Designing a minibinder against a cold-shock protein from Alphaproteobacteria

The site posed a mixed chemical problem. Its strands displayed aromatic side chains, which offer surface to bury, while the nearby loops carried both acidic and basic groups, which are costly to strip of water without a partner. A helical minibinder of 94 residues had to accommodate both.

Target sequence, possibly one domain of a larger protein: MQKGNVAWFSAGKGFGFITPEGSSEDIYINIKIVRDAGFEALESGQAVGYETGEGQDGRPSVVKLTLL

Starting binder sequence: NQDDDDEEDEIERLMMYIAYQLIRLRKYLQKKIKKAASEDPKSKYLKKLVKLFDQVIELMNELMDNPFTIEELRKYVKKIKEIKKALREAEKNQ

The two are predicted to dock like this:
Amino acid sequence: MQKGNVAWFSAGKGFGFITPEGSSEDIYINIKIVRDAGFEALESGQAVGYETGEGQDGRPSVVKLTLL
Amino acid sequence: NQDDDDEEDEIERLMMYIAYQLIRLRKYLQKKIKKAASEDPKSKYLKKLVKLFDQVIELMNELMDNPFTIEELRKYVKKIKEIKKALREAEKNQ
């Protein structure tokens, strides 16, 4: 399980980004992943655990979210 | 329809690109502002960085709250380029 903080999230737009601990390369998260974890939204700055997978165009994306 | 799906995909790609660029600019400016404030809290350089940071925050809020067309999203790409140019100019004069 990787750890990070929510950089930005919009429920209206249906996505956001997570800033990994120790990295400046933010990772995309779709609202479907947030809902799979049982939530409707994330707050900016919120601490989260997550797992990454391969996303569009080879960029990593969050495939599992865990709230800390 | 294929045309509708392609337009929605392009809008989503542009929004993701814009959001990503703004988040990176925010983080960069936060670091530069912190350093500049510790070196000289009254510098003109710091004031320029804070102004650019405020512009980035404003664009992020607008992106979150408003629906956008492709044309409007292209204007945000242009605004981001202008912010990056102003930042390069401020750094050259530092």

All structures and binding outcomes were predicted from modeled interfaces, and none was measured. The starting binder could not be placed on the target with confidence. Each step made one substitution in the binder and was compared with the incumbent, the best design up to that point.

1. Aspartate was put in place of Met64, in the binder's second helix, which as yet had no reliable contacts. The substitution was predicted to improve binding, and the variant became the incumbent. A credible complex emerged, with Asp64 hydrogen-bonded to target Ser10. The carboxylate may have given the helix a polar anchor that methionine could not.

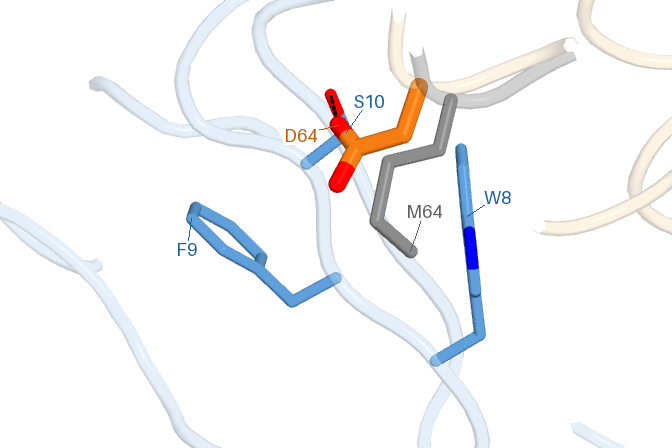
Aspartate in place of binder Met64 near target Trp8, Phe9 and Ser10, with the old side chain gray, the new one orange and target residues blue. Throughout, dashed lines are the polar contacts of just the one model drawn; the description keeps to bonds found in a majority of the models.

2. Glutamate was put in place of Arg26, a first-helix residue that hydrogen-bonded to the backbone of target Ala7. The forecast was a much weaker binder, and the incumbent stayed. The model no longer found a dependable pose. Arginine presumably donated to a backbone carbonyl, which a carboxylate cannot do.

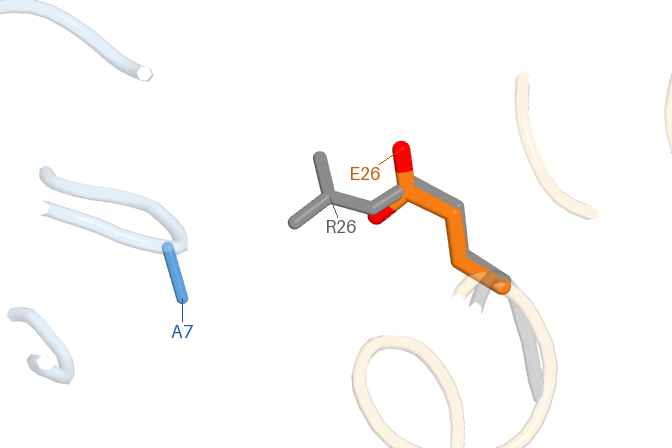
Glutamate in place of binder Arg26 near target Ala7, with the variant laid onto the earlier pose.

3. Arginine was put in place of Tyr20, which lay against target Phe17 from the first helix. The change was expected to tighten binding and was kept. Arg20 still rested on Phe17, though near the like charge of target Arg59. Binder Ile23 gained contact with target Ala7, while binder Leu63 lost a backbone hydrogen bond to target Lys13. A favorable interaction between cation and aromatic ring may have outweighed the repulsion.

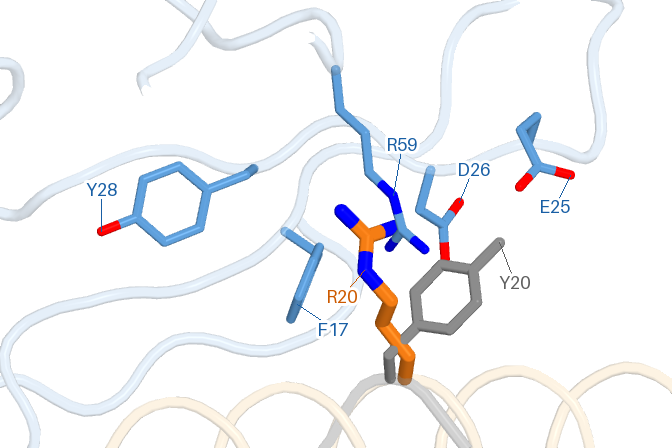
Arginine in place of binder Tyr20, with target Phe17, Glu25, Asp26, Tyr28 and Arg59.

4. Glycine was put in place of Leu63, which packed against target Trp8 from the second helix. Per the model, this probably lowered affinity, and leucine was retained. Gly63 made no lasting contact and the binder shifted. Its Met15, Met16 and Ala19 left target Lys13, Phe15 and Trp8, respectively, and new contacts formed with target Gly55 and Gln56. Leucine may have helped hold the binder in register over the aromatic rings.

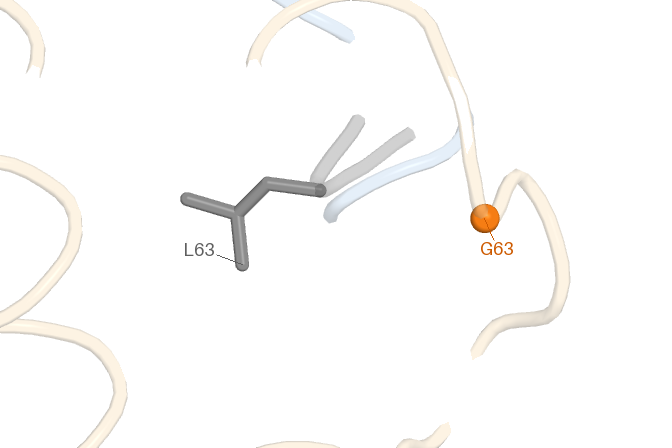
Glycine in place of binder Leu63, with the old binder laid onto the new pose and no target residue near enough to draw.

5. Glutamate was put in place of Tyr17, a first-helix residue with no consistent target contact. The substitution made no appreciable difference to predicted binding and was not adopted. Glu17 only grazed target Arg59, and binder Leu63 regained its backbone hydrogen bond to target Lys13. The opposite charges apparently met too loosely to matter.

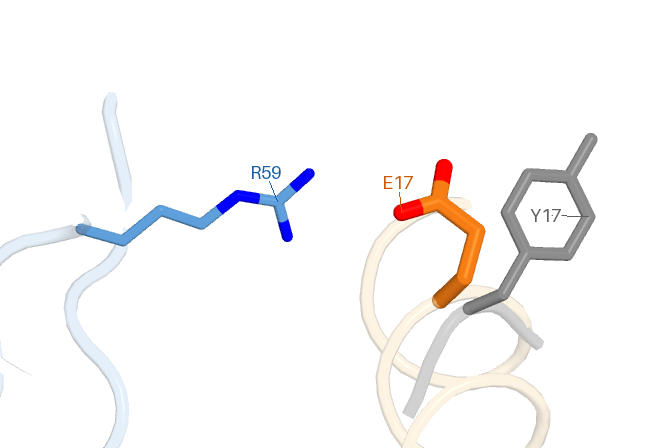
Glutamate in place of binder Tyr17, with target Arg59.

6. Arginine was put in place of Lys27, in the first helix, which packed against and hydrogen-bonded to target Thr19 and formed a salt bridge with target Asp26. The prediction was a better binder, which became the incumbent. Arg27 kept the hydrogen bond and salt bridge, but now lay against target Ser24 and bonded to its backbone. The guanidinium group, with its several donors, probably served more partners at once than lysine's amine.

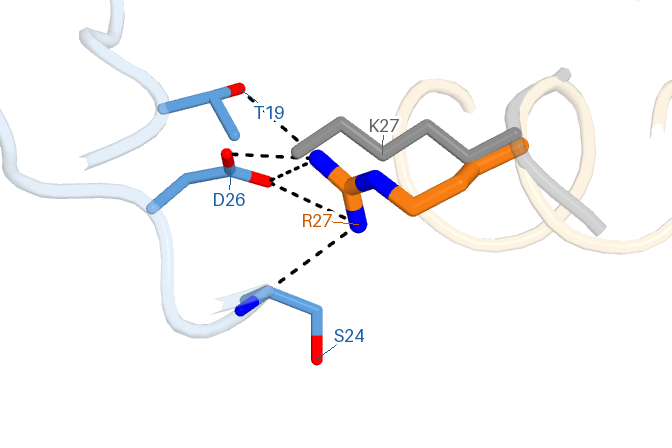
Arginine in place of binder Lys27, with target Thr19, Ser24 and Asp26.

7. Methionine was put in place of Ala19, which sat in the first helix against target Trp8, Phe15 and Phe17. Binding was expected to be about the same, so alanine remained. Met19 touched Trp8 and Phe15 but not Phe17, and binder Leu63 lost contact with Trp8. Any gain from the larger side chain may have been offset by these losses.

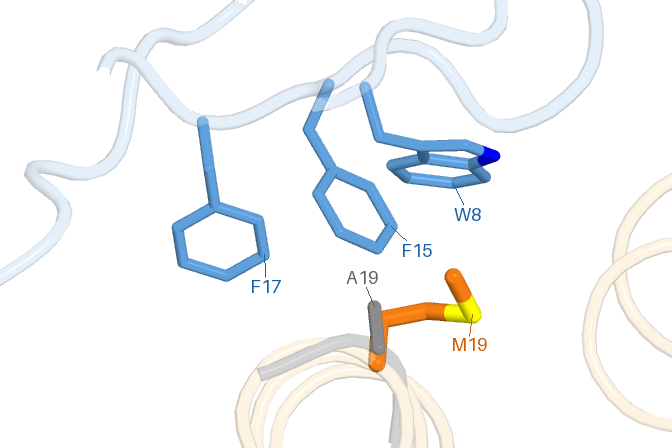
Methionine in place of binder Ala19, with target Trp8, Phe15 and Phe17.

8. Glutamine was put in place of Leu63, the second-helix neighbor of target Trp8. In the model, affinity fell sharply, and the variant was set aside. Gln63 found no stable partner, and the binder slid, losing the same first-helix contacts as with glycine and gaining others with target Tyr28, Gln56 and Asp57. A polar side chain of similar size apparently could not replace leucine's hydrocarbon.

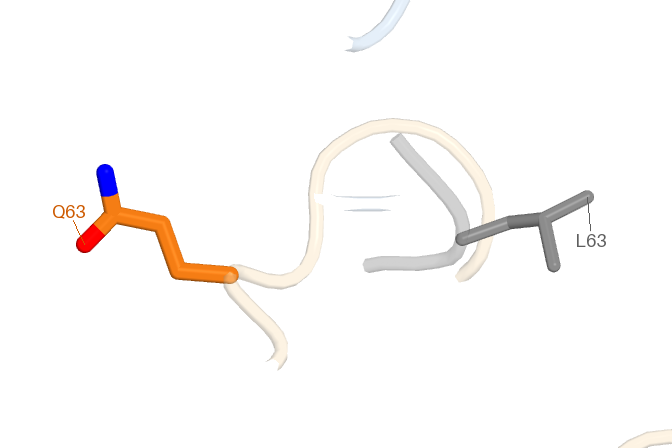
Glutamine in place of binder Leu63, with the old binder laid onto the new pose and no target residue within drawing range.

9. Serine was put in place of Ile23, which nestled against target Ala7, Trp8 and Phe17 from the first helix. The substitution was predicted to impair binding severely and was dropped. The complex could no longer be modeled with confidence. A small hydroxyl side chain probably left the center of the nonpolar patch unfilled.

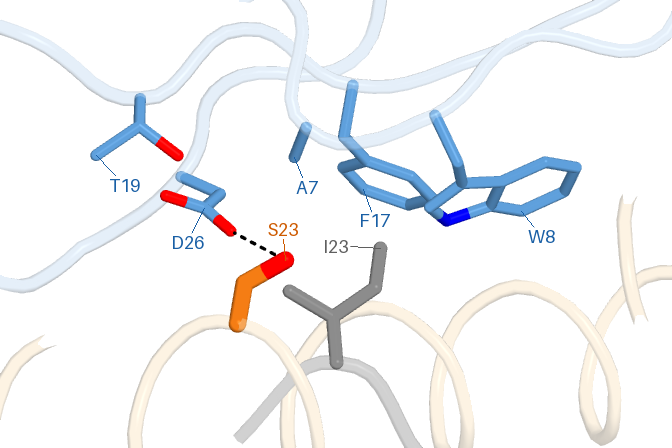
Serine in place of binder Ile23, with target Ala7, Trp8, Phe17, Thr19 and Asp26.

10. Tyrosine was put in place of Arg26, the binder's link to the backbone of target Ala7. The model rated this a far poorer binder, and arginine stayed. As with glutamate, no trustworthy pose remained. Since a neutral replacement also fared badly, the likely common cause was the loss of arginine's long, positively charged donor.

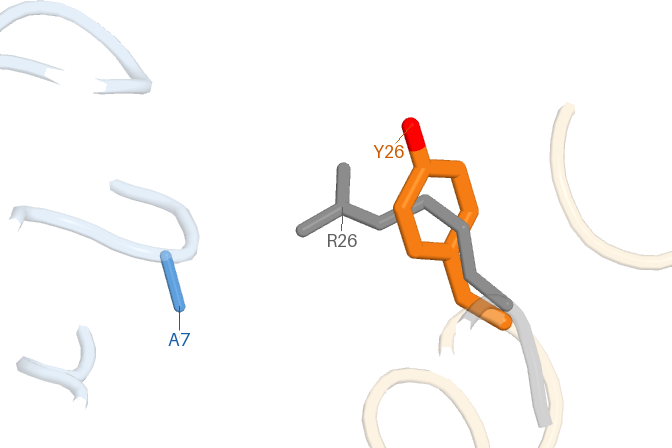
Tyrosine in place of binder Arg26, with target Ala7.

11. Proline was put in place of Arg24, which formed a salt bridge from the first helix to target Glu25. Binding was expected to be much weaker, and the incumbent stood. Pro24 merely brushed target Asp26. Binder Arg20 lost a hydrogen bond to the backbone of that aspartate and binder Arg27 lost its packing on target Ser24, although binder Asp64 gained a backbone hydrogen bond to target Lys13. Proline removed the charge and probably distorted the helix, two effects this step could not separate.

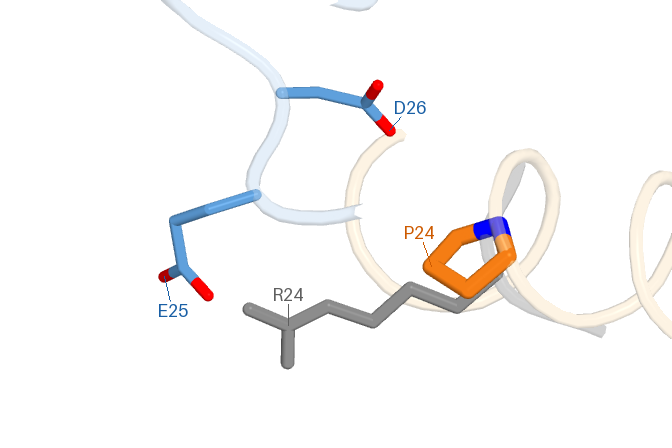
Proline in place of binder Arg24, with target Glu25 and Asp26.

12. Threonine was put in place of Arg27, which engaged target Thr19, Ser24 and Asp26. Per the model, affinity probably decreased, and the change was discarded. Thr27 had no persistent contact with the target. It was presumably too short to reach these partners, and it had no charge to offer Asp26.

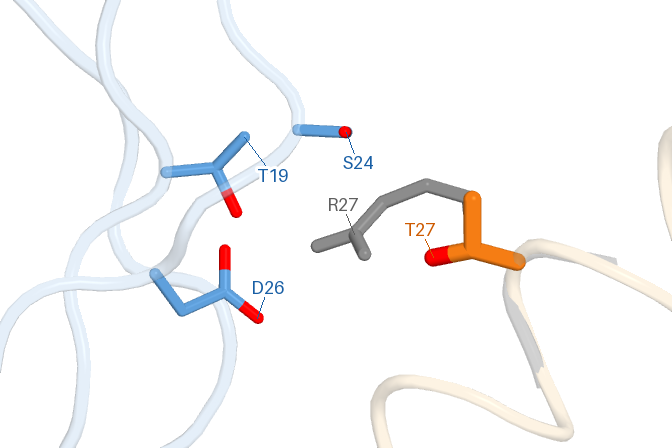
Threonine in place of binder Arg27, with target Thr19, Ser24 and Asp26.

13. Aspartate was put in place of Phe68, a binder loop residue resting on target Lys13. The substitution left predicted binding essentially unchanged and was not carried forward. Asp68 still packed against Lys13 and added a salt bridge to it. The ion pair may only have compensated for the lost aromatic surface.

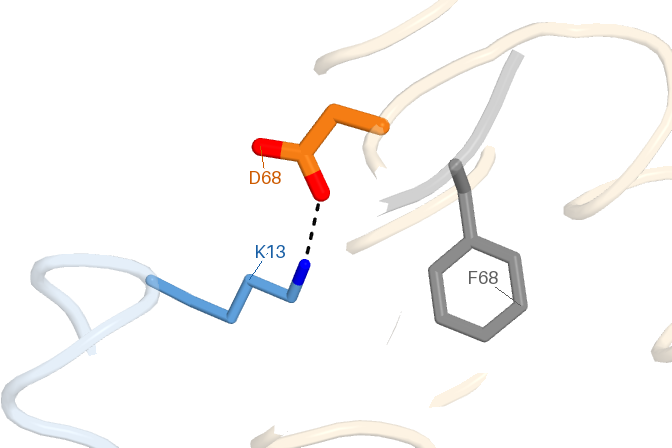
Aspartate in place of binder Phe68, with target Lys13.

14. Tryptophan was put in place of Leu63, which leaned on target Trp8. The computed verdict was a weaker binder, so leucine again remained. Trp63 packed against target Trp8 and Lys13 and made a backbone hydrogen bond to the latter, but binder Arg20 lost its bond to the backbone of target Asp26. The bulky ring may have disturbed the fit elsewhere. Together with glycine and glutamine, it suggested a preference for a medium-sized nonpolar side chain.

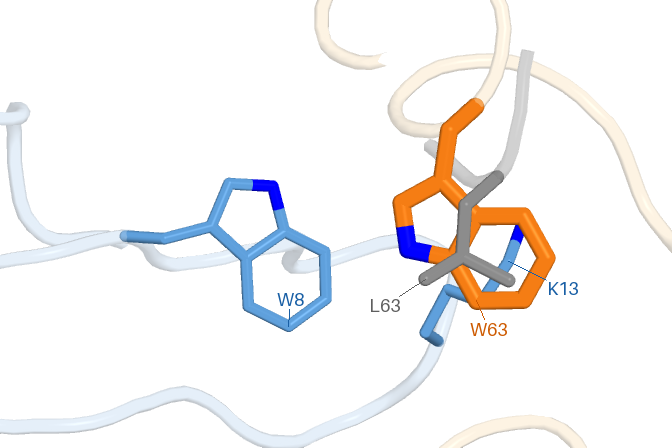
Tryptophan in place of binder Leu63, with target Trp8 and Lys13.

15. Glutamine was put in place of Arg27, the binder's partner for target Thr19, Ser24 and Asp26. The change was expected to weaken binding greatly and was not kept. Gln27 retained only a glancing contact with Thr19. The ranking of arginine over lysine, and lysine's contacts where the neutral residues had almost none, pointed to a need for reach and positive charge. The contacts did not explain why glutamine fared worse than threonine.

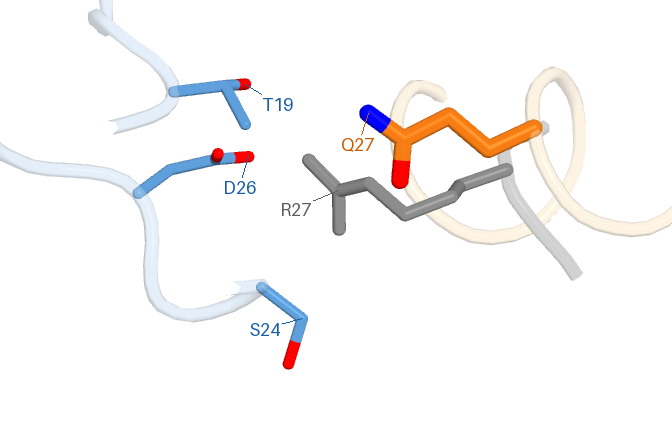
Glutamine in place of binder Arg27, with target Thr19, Ser24 and Asp26.

16. Isoleucine was put in place of Met16, which lay on target Phe15 and Tyr28 from the first helix. According to the model, affinity probably rose, and the variant became the incumbent. Ile16 touched the same rings, while binder Ala19 lost contact with target Phe17. The contacts offered no clear reason, though a less flexible side chain may have cost less to immobilize.

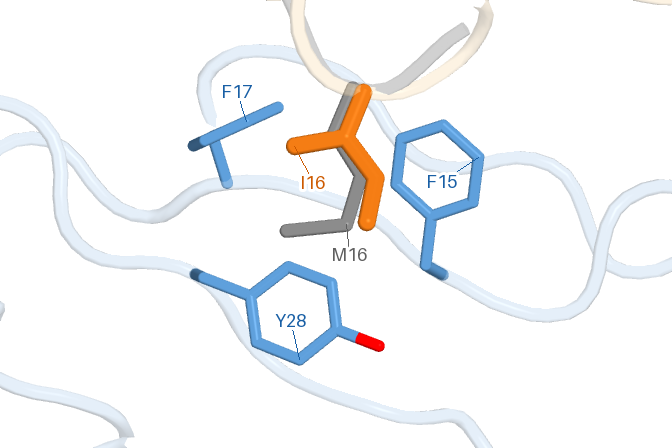
Isoleucine in place of binder Met16, with target Phe15, Phe17 and Tyr28.

17. Glutamine was put in place of Glu12, a first-helix residue that skimmed target Tyr28. The substitution was predicted to have little effect on binding, and glutamate stayed. Gln12 touched Tyr28 just as lightly, suggesting that charge mattered little at this edge of the interface.

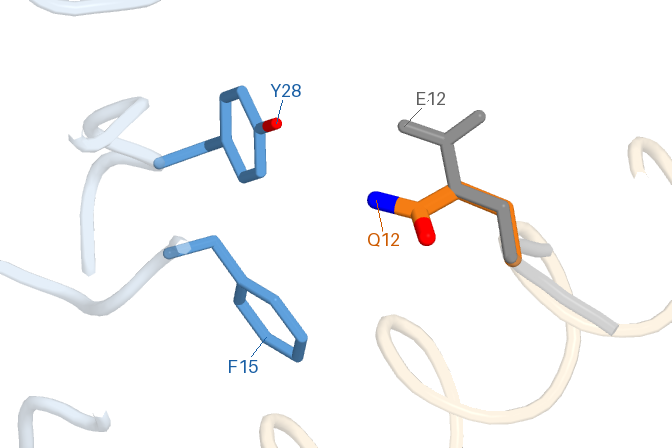
Glutamine in place of binder Glu12, with target Phe15 and Tyr28.

18. Aspartate was put in place of Pro67, a binder loop residue in marginal contact with target Lys13. The forecast was a stronger binder, and it replaced the incumbent. Asp67 formed a salt bridge with Lys13, although binder Ile23 lost contact with target Ala7 and binder Leu63 with target Trp8. Unlike aspartate at position 68, it gained the ion pair without removing an aromatic contact, which may explain the difference.

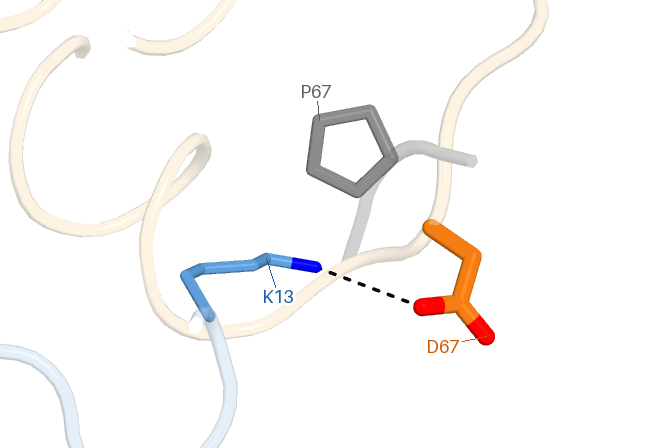
Aspartate in place of binder Pro67, with target Lys13.

19. Methionine was again put in place of Ala19, which now touched only target Trp8 and Phe15. This time binding was expected to be tighter, and the substitution was kept. Met19 packed against both rings. Binder Leu63 gained a backbone hydrogen bond to target Lys13, and binder Arg27 lost its packing on target Ser24. The contacts forfeited in step 7 were already absent, so the added nonpolar surface may now have come at less cost.

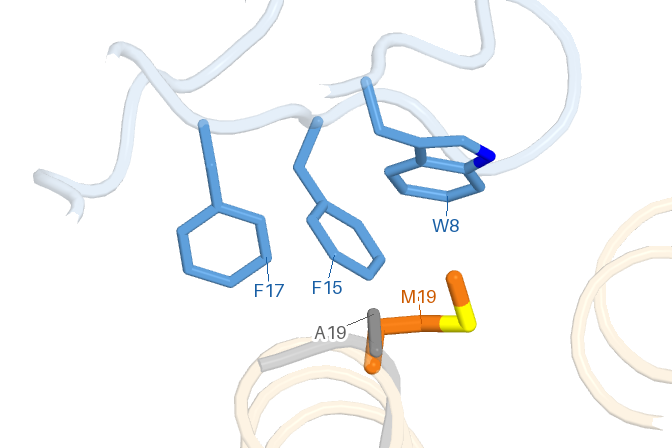
Methionine in place of binder Ala19 in the later design, with target Trp8, Phe15 and Phe17.

The best design overall came from step 19 and carried Ile16, Met19, Arg20, Arg27, Asp64 and Asp67. It was predicted to bind far better than the starting design, with a confidently modeled interface.

Final binder sequence: NQDDDDEEDEIERLMIYIMRQLIRLRRYLQKKIKKAASEDPKSKYLKKLVKLFDQVIELMNELDDNDFTIEELRKYVKKIKEIKKALREAEKNQ

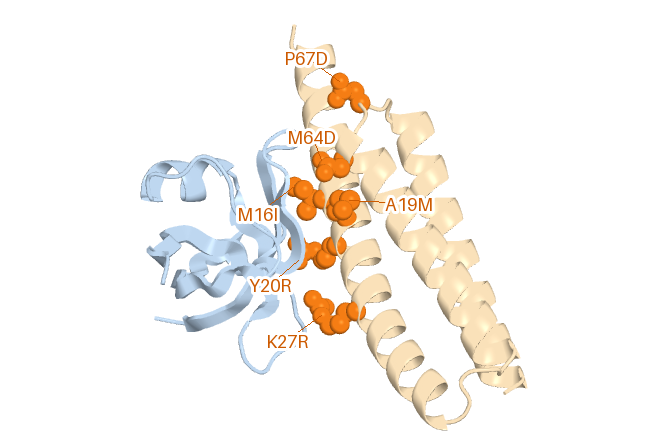
The final complex, with the target pale blue, the binder pale orange and side chains that differ from the start as orange spheres.

The predictions favored a nonpolar center over target Trp8, Phe15, Phe17 and Tyr28, supplied by binder Met15, Ile16, Met19, Ile23 and Met60. The benefit of methionine at 19 depended on its background. Leucine was preferred at binder position 63, although its own contact with Trp8 did not survive into the final model.

On one flank, the models favored arginines: binder Arg20 on target Phe17 and the Asp26 backbone, Arg24 at target Glu25, Arg26 at the target Ala7 backbone, and Arg27 among target Thr19, Ser24 and Asp26. On the other, they favored acids, with binder Asp64 at target Ser10 and Asp67 at target Lys13. Binder positions 12, 17 and 68 tolerated the changes tried. The predictions argued against a small polar residue at 23, losing the positive charge at 26 or 27, proline at 24 within the helix, and a tiny, polar or very bulky residue at 63.